# Mutations in a nanobody designed against a TonB C-terminal domain-containing protein

The target was a TonB C-terminal domain-containing protein from the Telluria group.

Target sequence: MKQLCTAAVLATLTACAHAGSSEPAQRPVVEFSSCAKPAWPQQDLAAGHTGTVTLAFTVDEHGAVKDSSIVKSSGHPALDEAARSGIAKCRFKNGPGETTLQYVWIQEHGK

Starting nanobody (numbered sequentially, not by an antibody scheme): EVQLVESGGGLVKPGGSLRLSCAASGFTFSVYEMAWFRQAPGKEREFVSAINNNGDTDYADSVKGRFTISRDNAKNSLYLQMNSLRAEDTAVYYCARLRGGHASTDPDDYYYWGQGTLVTVSS

Co-folded model of the target and the binder:
């Protein structure tokens, strides 16, 4: 005797209320044309260091970085900091918000 | 060894469509940012579109709304869907892998390039 599925009617009304502007919060993304590439630290380049650093950024409504951090180190602190500081100069789309990204330091024929 | 092989170029009428593919090998495709560039005869290589390792994309103003970049990491493949083609889209199209880990519109930041695929849009 579950004809009290009038709750199902309420659920459908709730679903209708949810059908409005339902875009999920878009995370900030780098505007690629705004970036200068992070510079290789000389000592790390000479030493042949490589690795992947995971970075987090807090971006304001104007697309500027407000805060940045290293979430996972590449294993080389100078590479981590060069990536963090270089990408912090980029403009981001879809601010304000927080985002993470990976930066891959790789040496190709000494370049 | 890094290898990038483009395909899907051809002759198409204005307003037509083509889908370009780039088969990648010799590296962990999913963690690298990839791009399409093009070069018309007598011109410098110019940025078309890029996609980063998170799947985020950017486009040159001249192709926004007409071209769509995508990737399939399971197939190590990069794609460019080209719609509403115009005569000025005629060029050799190149797949490129970024030298480092951030997306860029500067061809000097890309070390690895395919040999290109020709797209001709006949008016």
């Amino acid at each position: 005797m579950k004809q009290l599925c009038t709750a199902a009617v309420l659920a459908t009304l709730t679903a209708c209320a949810h059908a409005g502007s339902s875009e999920p919060a878009q995370r900030p993304v780098v505007e690629f044309s705004s970036c200068a590439k992070p510079a290789w630290p000389q000592q790390d380049l000479a030493a042949g260091h490589t690795g992947t650093v995971t970075l987090a950024f807090t971006v304001d409504e104007h697309g500027a970085v407000k805060d940045s951090s290293i979430v996972k180190s590449s294993g080389h602190p100078a590479l981590d900091e060069a990536a963090r500081s270089g990408i912090a100069k980029c403009r981001f789309k879809n601010g304000p918000g927080e985002t993470t990204l990976q930066y891959v330091w790789i040496q190709e024929h000494g370049k | 060894e890094v290898q990038l092989v483009e395909s899907g170029g051809g002759l198409v009428k204005p307003g037509g469509s083509l889908r370009l593919s780039c088969a990648a090998s010799g590296f962990t495709f999913s963690v690298y940012e990839m791009a399409w560039f093009r070069q018309a005869p007598g011109k410098e290589r110019e940025f078309v579109s890029a996609i980063n390792n998170n799947g985020d994309t950017d486009y040159a103003d001249s192709v926004k709304g007409r071209f769509t970049i995508s990737r399939d990491n399971a197939k190590n493949s990069l794609y460019l869907q080209m719609n509403s083609l115009r005569a000025e889209d005629t060029a050799v199209y190149y797949c490129a892998r970024l030298r480092g880990g951030h997306a860029s519109t500067d061809p000097d930041d890309y070390y690895y390039w395919g040999q290109g695929t020709l797209v001709t849009v006949s008016s």

All structures and effects on binding described here were predicted by computation, and none was measured.

1. The binder mutation Asp58→Glu, in CDR2, was predicted to stabilize the complex relative to the starting design and was carried forward. Both acids lay against target Phe32 and hydrogen-bonded to its backbone. The salt bridge to target Lys93 disappeared, as did binder Thr57's backbone hydrogen bond to that lysine, while binder Asp56 gained contact with target Phe32. The longer side chain may have let CDR2 settle more favorably around this ring.

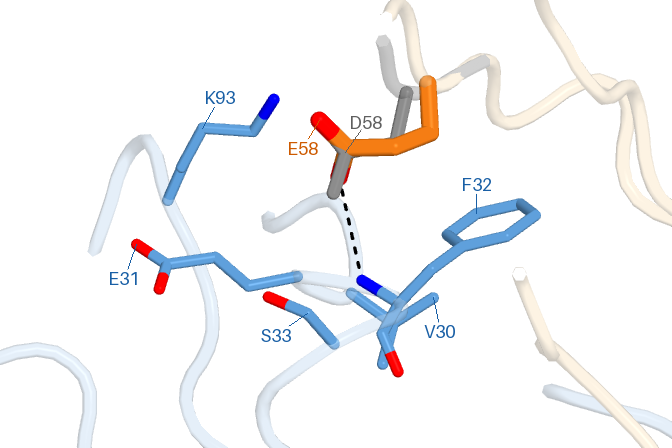
Binder Asp58→Glu with target Phe32 and Lys93, showing the old side chain in gray, the new one in orange and target residues in blue. Here and below, any dashes link polar atoms that lie close in one sampled model; the text goes by what most predictions agree on, which may be fewer bonds.

2. Asp56→Ser, also in the binder's CDR2, was predicted to destabilize the complex greatly compared with the best design so far. The aspartate had formed a salt bridge with target Arg27 and rested against target Val29, Val30 and Phe32. The variant could not be placed reliably on the target, plausibly because a short, neutral serine could not replace the charge pair.

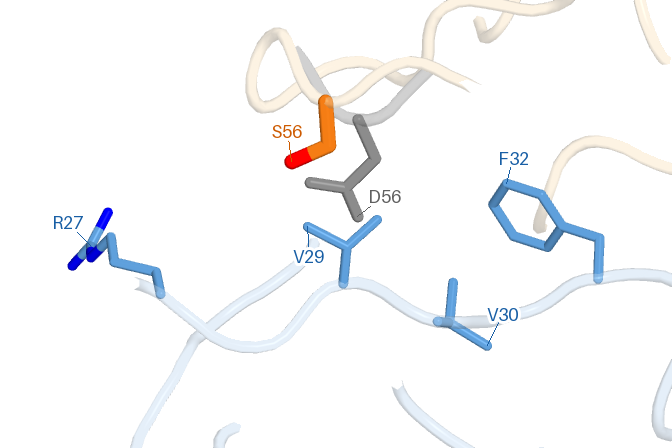
Binder Asp56→Ser with target Arg27, Val29, Val30 and Phe32.

3. With Glu58→Phe, the predicted stability of the complex fell sharply. Binder Glu58 had both touched target Phe32 and hydrogen-bonded to its backbone, and a phenyl side chain could not supply that bond. No dependable structure emerged, but the result suggested that this position needed a polar group more than added hydrophobic surface.

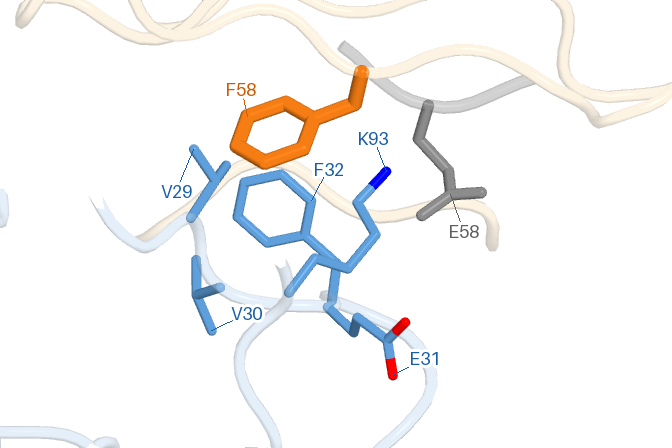
Binder Glu58→Phe with target Glu31, Phe32 and Lys93.

4. In CDR1, Tyr32→Phe was predicted to stabilize the complex, and it joined Glu58 in the best design so far. Either ring sat against target Val104 and Ile106, and elsewhere binder Tyr111 gained contact with target Glu108. Removing the hydroxyl probably made the ring a better match for these two aliphatic side chains while preserving its shape.

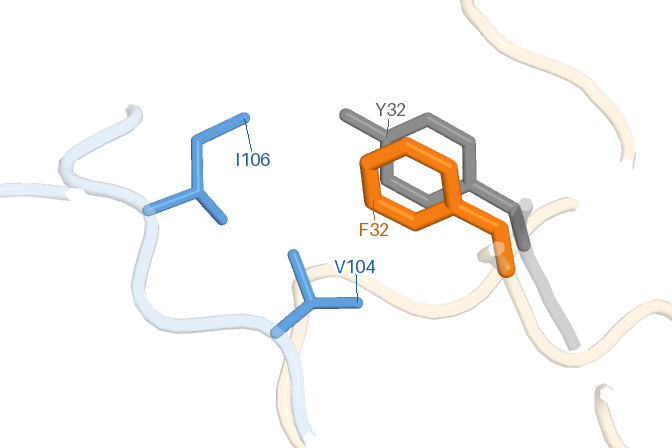
Binder Tyr32→Phe beside target Val104 and Ile106.

5. Asp56→Ser was tried again, now in the binder carrying Phe32, and the predicted destabilization was again large. Here Asp56 had hydrogen-bonded to the backbone of target Val30 in addition to its packing and its salt bridge with target Arg27. The serine variant had no well-defined binding mode, so the gain in CDR1 apparently could not compensate.

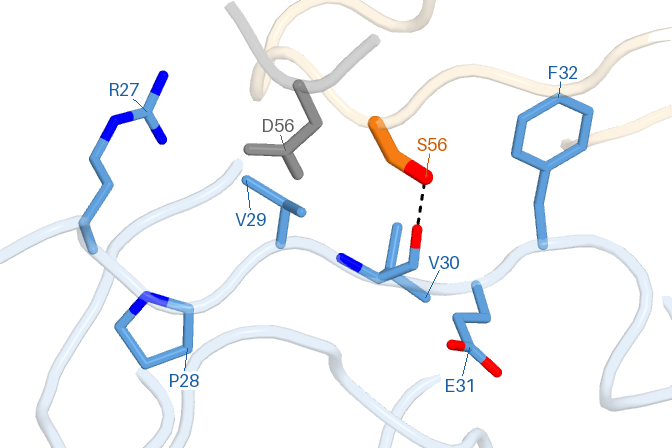
Binder Asp56→Ser with the target segment from Arg27 to Phe32.

6. Asp56→Ile was predicted to destabilize the complex severely. Isoleucine might in principle have suited target Val29 and Val30, but its side chain could neither pair with target Arg27 nor form a hydrogen bond. Its placement remained uncertain, and hydrophobic character seemed a poor substitute for the acid.

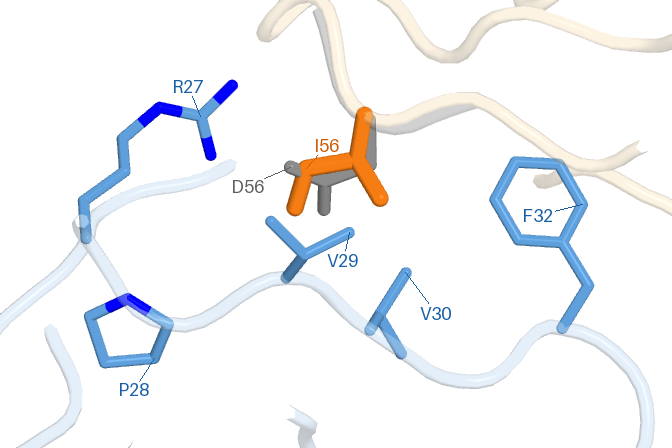
Binder Asp56→Ile, overlaid on the earlier design's pose, with target Arg27, Val29 and Val30.

7. The CDR2 mutation Asn53→Arg brought a large predicted destabilization. The asparagine had lain against target Gln102 and hydrogen-bonded to its backbone. No trustworthy arrangement was obtained for arginine, whose long, charged side chain may have been unable to reproduce so short-range a polar contact.

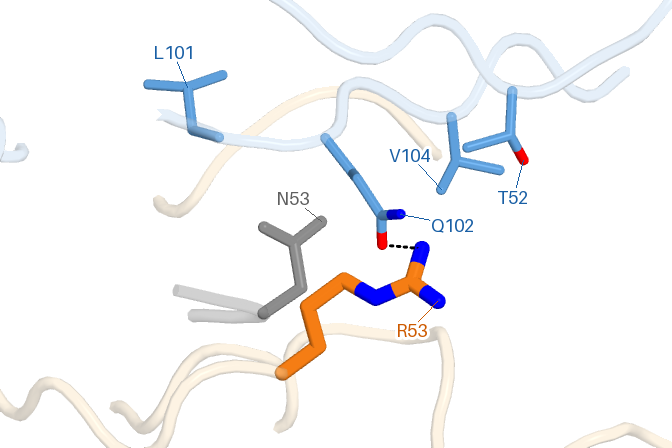
Binder Asn53→Arg with target Leu101, Gln102 and Val104.

8. In CDR3, Ser104→Phe was predicted to leave the complex far less stable. The binder's serine had only grazed target Phe32, so lost contacts hardly explained the result, and the variant's position on the target was unresolved. A bulky ring may have crowded the interface or altered the loop's shape.

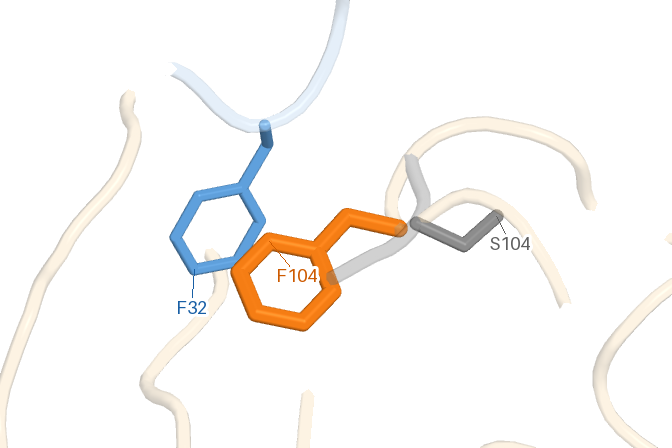
Binder Ser104→Phe, superimposed on the earlier design's pose, with target Phe32.

9. Glu33→Ala, in CDR1, was predicted to stabilize the complex and was retained alongside binder Phe32 and Glu58. The glutamate had touched target Phe32, whereas alanine made no persistent contact with the target, and binder His102 gained packing against target Val30. The benefit may have come from removing a charge beside a hydrophobic ring, or from giving CDR3 room to settle.

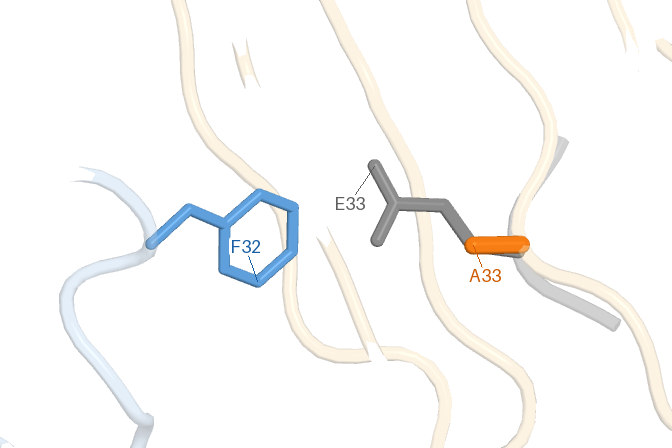
Binder Glu33→Ala with target Phe32.

10. A large predicted destabilization followed the binder mutation Phe32→Val. The ring had spanned target Val104 and Ile106, and without it no convincing complex was modelled. Since tyrosine and phenylalanine had both been accommodated here, valine probably lacked the reach and broad face needed to cover the pair, despite being hydrophobic.

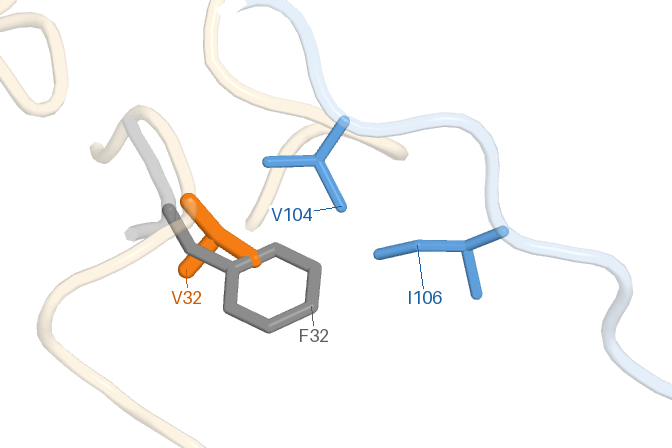
Binder Phe32→Val beside target Val104 and Ile106.

11. Ser104→Val was predicted to destabilize the complex strongly. Serine's glancing contact with target Phe32 again offered little explanation, and the variant could not be positioned with any certainty. Taken with trial 8, this suggested that CDR3 needed a small or polar residue here, perhaps to maintain its own conformation.

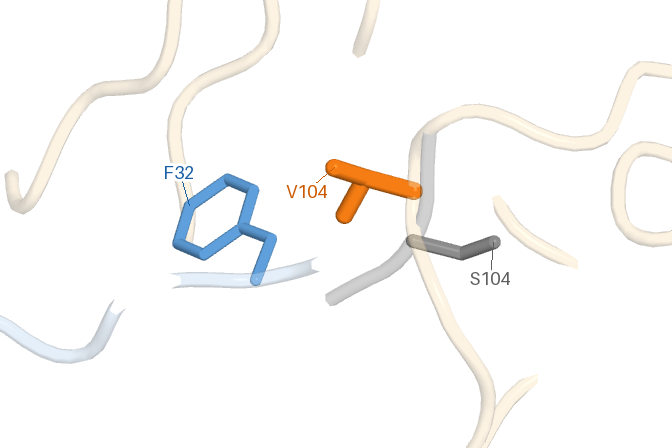
Binder Ser104→Val, overlaid on the earlier design's pose, with target Phe32.

12. The complex was predicted to be much less stable with Gly101→Ser in CDR3. Glycine had made a main-chain hydrogen bond with the backbone of target Val104, and serine still bonded to that backbone while also packing against the residue. Around it, binder Phe32 lost contact with target Val104, and binder Asn53 lost its packing against target Gln102. Binder Asn54 exchanged a hydrogen bond to target Thr99 for one to the Gln102 backbone, and binder His102 gained contact with target Lys37. Even a small side chain thus appeared to displace its neighbors.

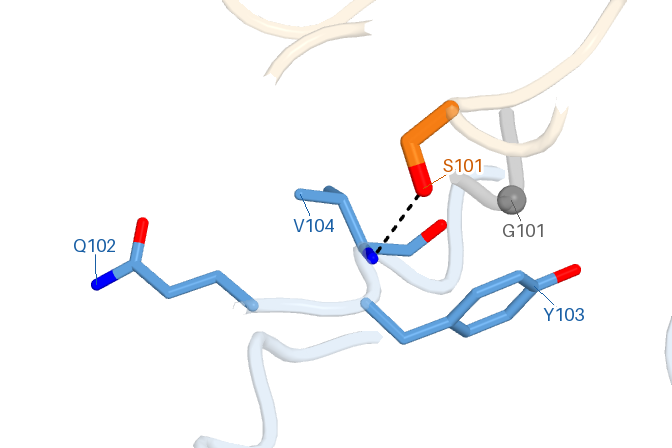
Binder Gly101→Ser with target Gln102, Tyr103 and Val104.

13. Ala103→Glu, further along CDR3, was predicted to destabilize the complex greatly. Alanine had rested on target Phe32, and glutamate reached both that ring and target Val30. However, binder Asp56 lost contact with target Phe32, and binder His102 with target Val30. The larger, charged side chain probably intruded on a hydrophobic patch that these residues had already covered.

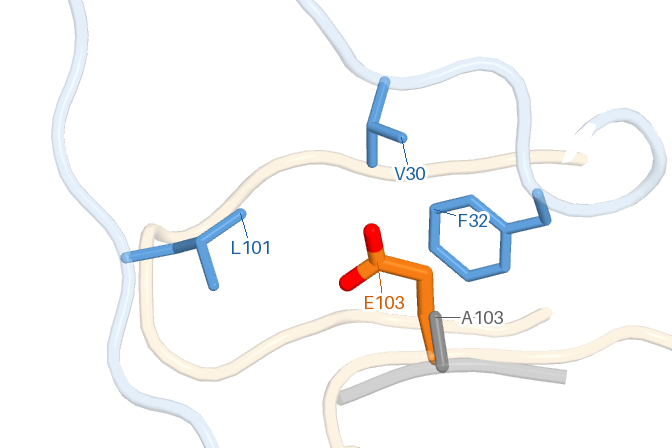
Binder Ala103→Glu with target Val30, Phe32 and Leu101.

14. For Asp56→Arg, the prediction was a severe destabilization. The mutation reversed the charge of the binder residue that had paired with target Arg27. Repulsion between the two arginines was a plausible addition to the loss of the salt bridge, although no reliable structure was available to show it.

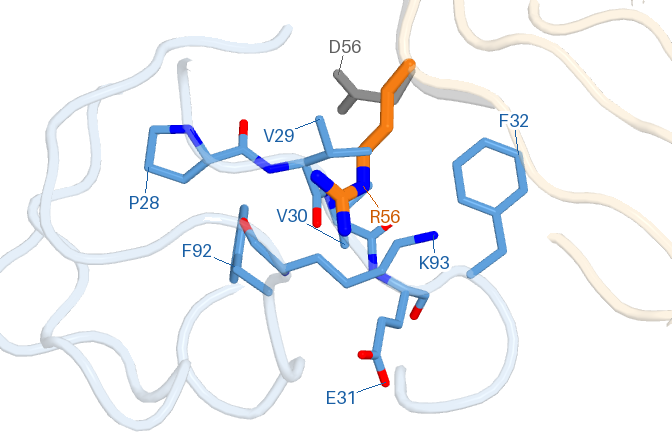
Binder Asp56→Arg, superimposed on the earlier design's pose, with target Val29, Val30, Phe32 and Lys93.

15. Tyr112→Phe, in CDR3, left the predicted stability essentially unchanged and was not adopted. Both rings lay against target Glu108, which suggested that the hydroxyl contributed little in this design.

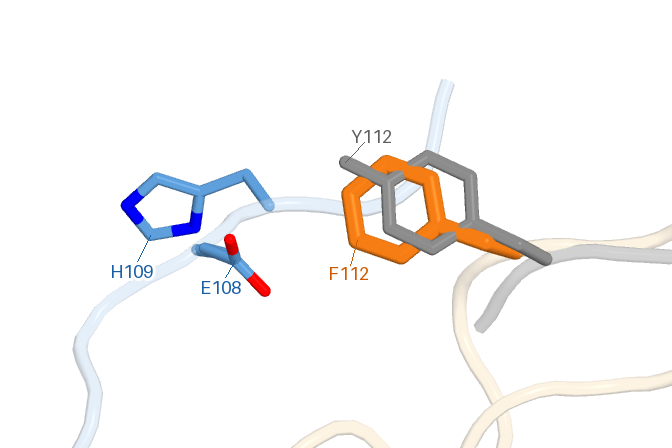
Binder Tyr112→Phe with target Glu108 and His109.

16. Asp56→Phe was predicted to destabilize the complex by a wide margin. The ring offered ample hydrophobic surface to target Val29, Val30 and Phe32, but no partner for target Arg27, and no clear binding mode resulted. Loss of the carboxylate, shared with the serine, isoleucine and arginine variants, was the simplest explanation.

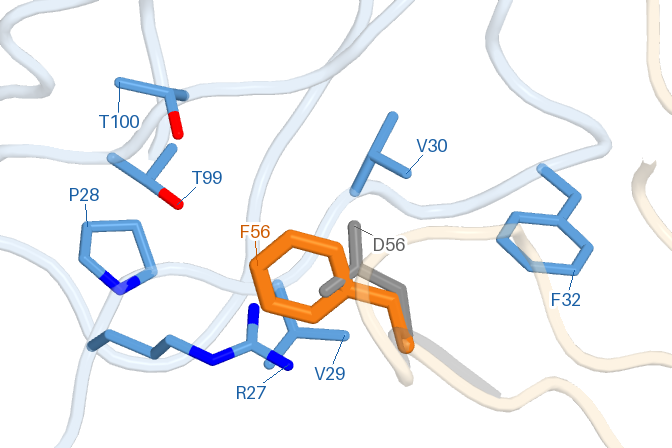
Binder Asp56→Phe, overlaid on the earlier design's pose, with target Arg27, Val29, Val30 and Phe32.

17. The CDR3 mutation Tyr111→Arg was predicted to stabilize the complex and became part of the best design so far. Tyrosine had leaned on target His109, whereas arginine hydrogen-bonded to that residue's backbone and lay against target Lys111. A long, flexible hydrogen-bond donor apparently suited this end of the target, despite the like charge of the lysine.

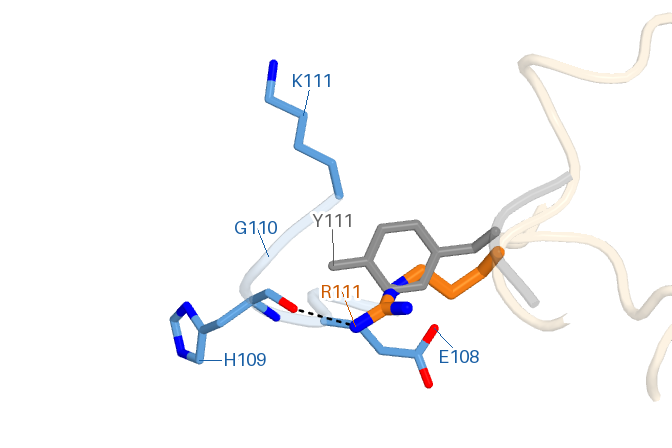
Binder Tyr111→Arg with target Glu108, His109, Gly110 and Lys111.

18. Repeated in the binder carrying Arg111, Asp56→Ser was once more predicted to destabilize the complex greatly. It removed the acid that had paired with target Arg27 and hydrogen-bonded to the backbone of target Val30, and the binder's placement again became uncertain. The new CDR3 contacts did not appear to lessen the dependence on Asp56.

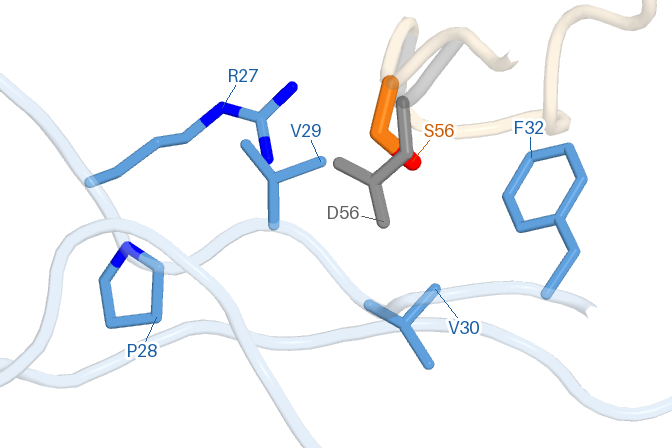
Binder Asp56→Ser, superimposed on the earlier design's pose, with target Arg27, Val29 and Val30.

19. Tyr112→Phe, now next to binder Arg111, was predicted neither to stabilize nor to destabilize the complex appreciably, and tyrosine was kept. Contact with target Glu108 persisted with either residue, again suggesting that the ring alone was enough to provide it.

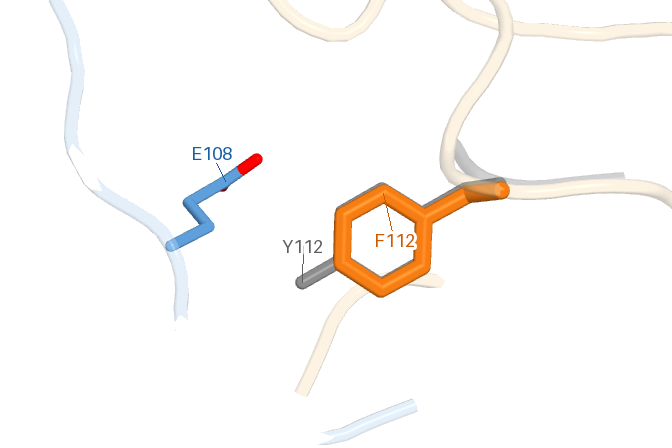
Binder Tyr112→Phe beside target Glu108.

The best design overall combined Tyr32→Phe, Glu33→Ala, Asp58→Glu and Tyr111→Arg. Its interface was modelled with confidence, and its complex was predicted to be far more stable than that of the starting nanobody.

Final sequence: EVQLVESGGGLVKPGGSLRLSCAASGFTFSVFAMAWFRQAPGKEREFVSAINNNGDTEYADSVKGRFTISRDNAKNSLYLQMNSLRAEDTAVYYCARLRGGHASTDPDDYRYWGQGTLVTVSS

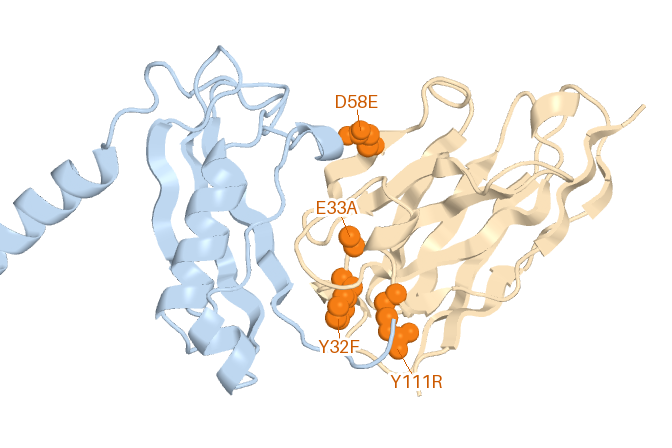
The whole final complex, with the target in pale blue, the binder in pale orange and the side chains that differ from the start as orange spheres.

The predictions favored a binder with two acids in CDR2: Asp56 to pair with target Arg27, and glutamate at position 58, in preference to aspartate, to bond to the backbone of target Phe32. Binder Ala50, Asn52, Ala103 and Thr105 also surrounded that target ring, and nearby position 33 did better as alanine than as glutamate. Along the target strand from Thr99 to Val104, binder Asn53, Asn54 and Gly101 supplied hydrogen bonds, while an aromatic residue at binder position 32, preferably phenylalanine, covered target Val104 and Ile106. Arginine was favored at binder position 111, and either tyrosine or phenylalanine served at 112. The modelled salt bridges from binder Arg97 to target Glu108 and from binder Asp109 to target Lys37 were not tested by mutation.

Within the binder, the predictions argued against giving up either CDR2 acid, replacing the ring at position 32 with valine, or putting larger side chains in place of Asn53, Gly101, Ala103 or Ser104.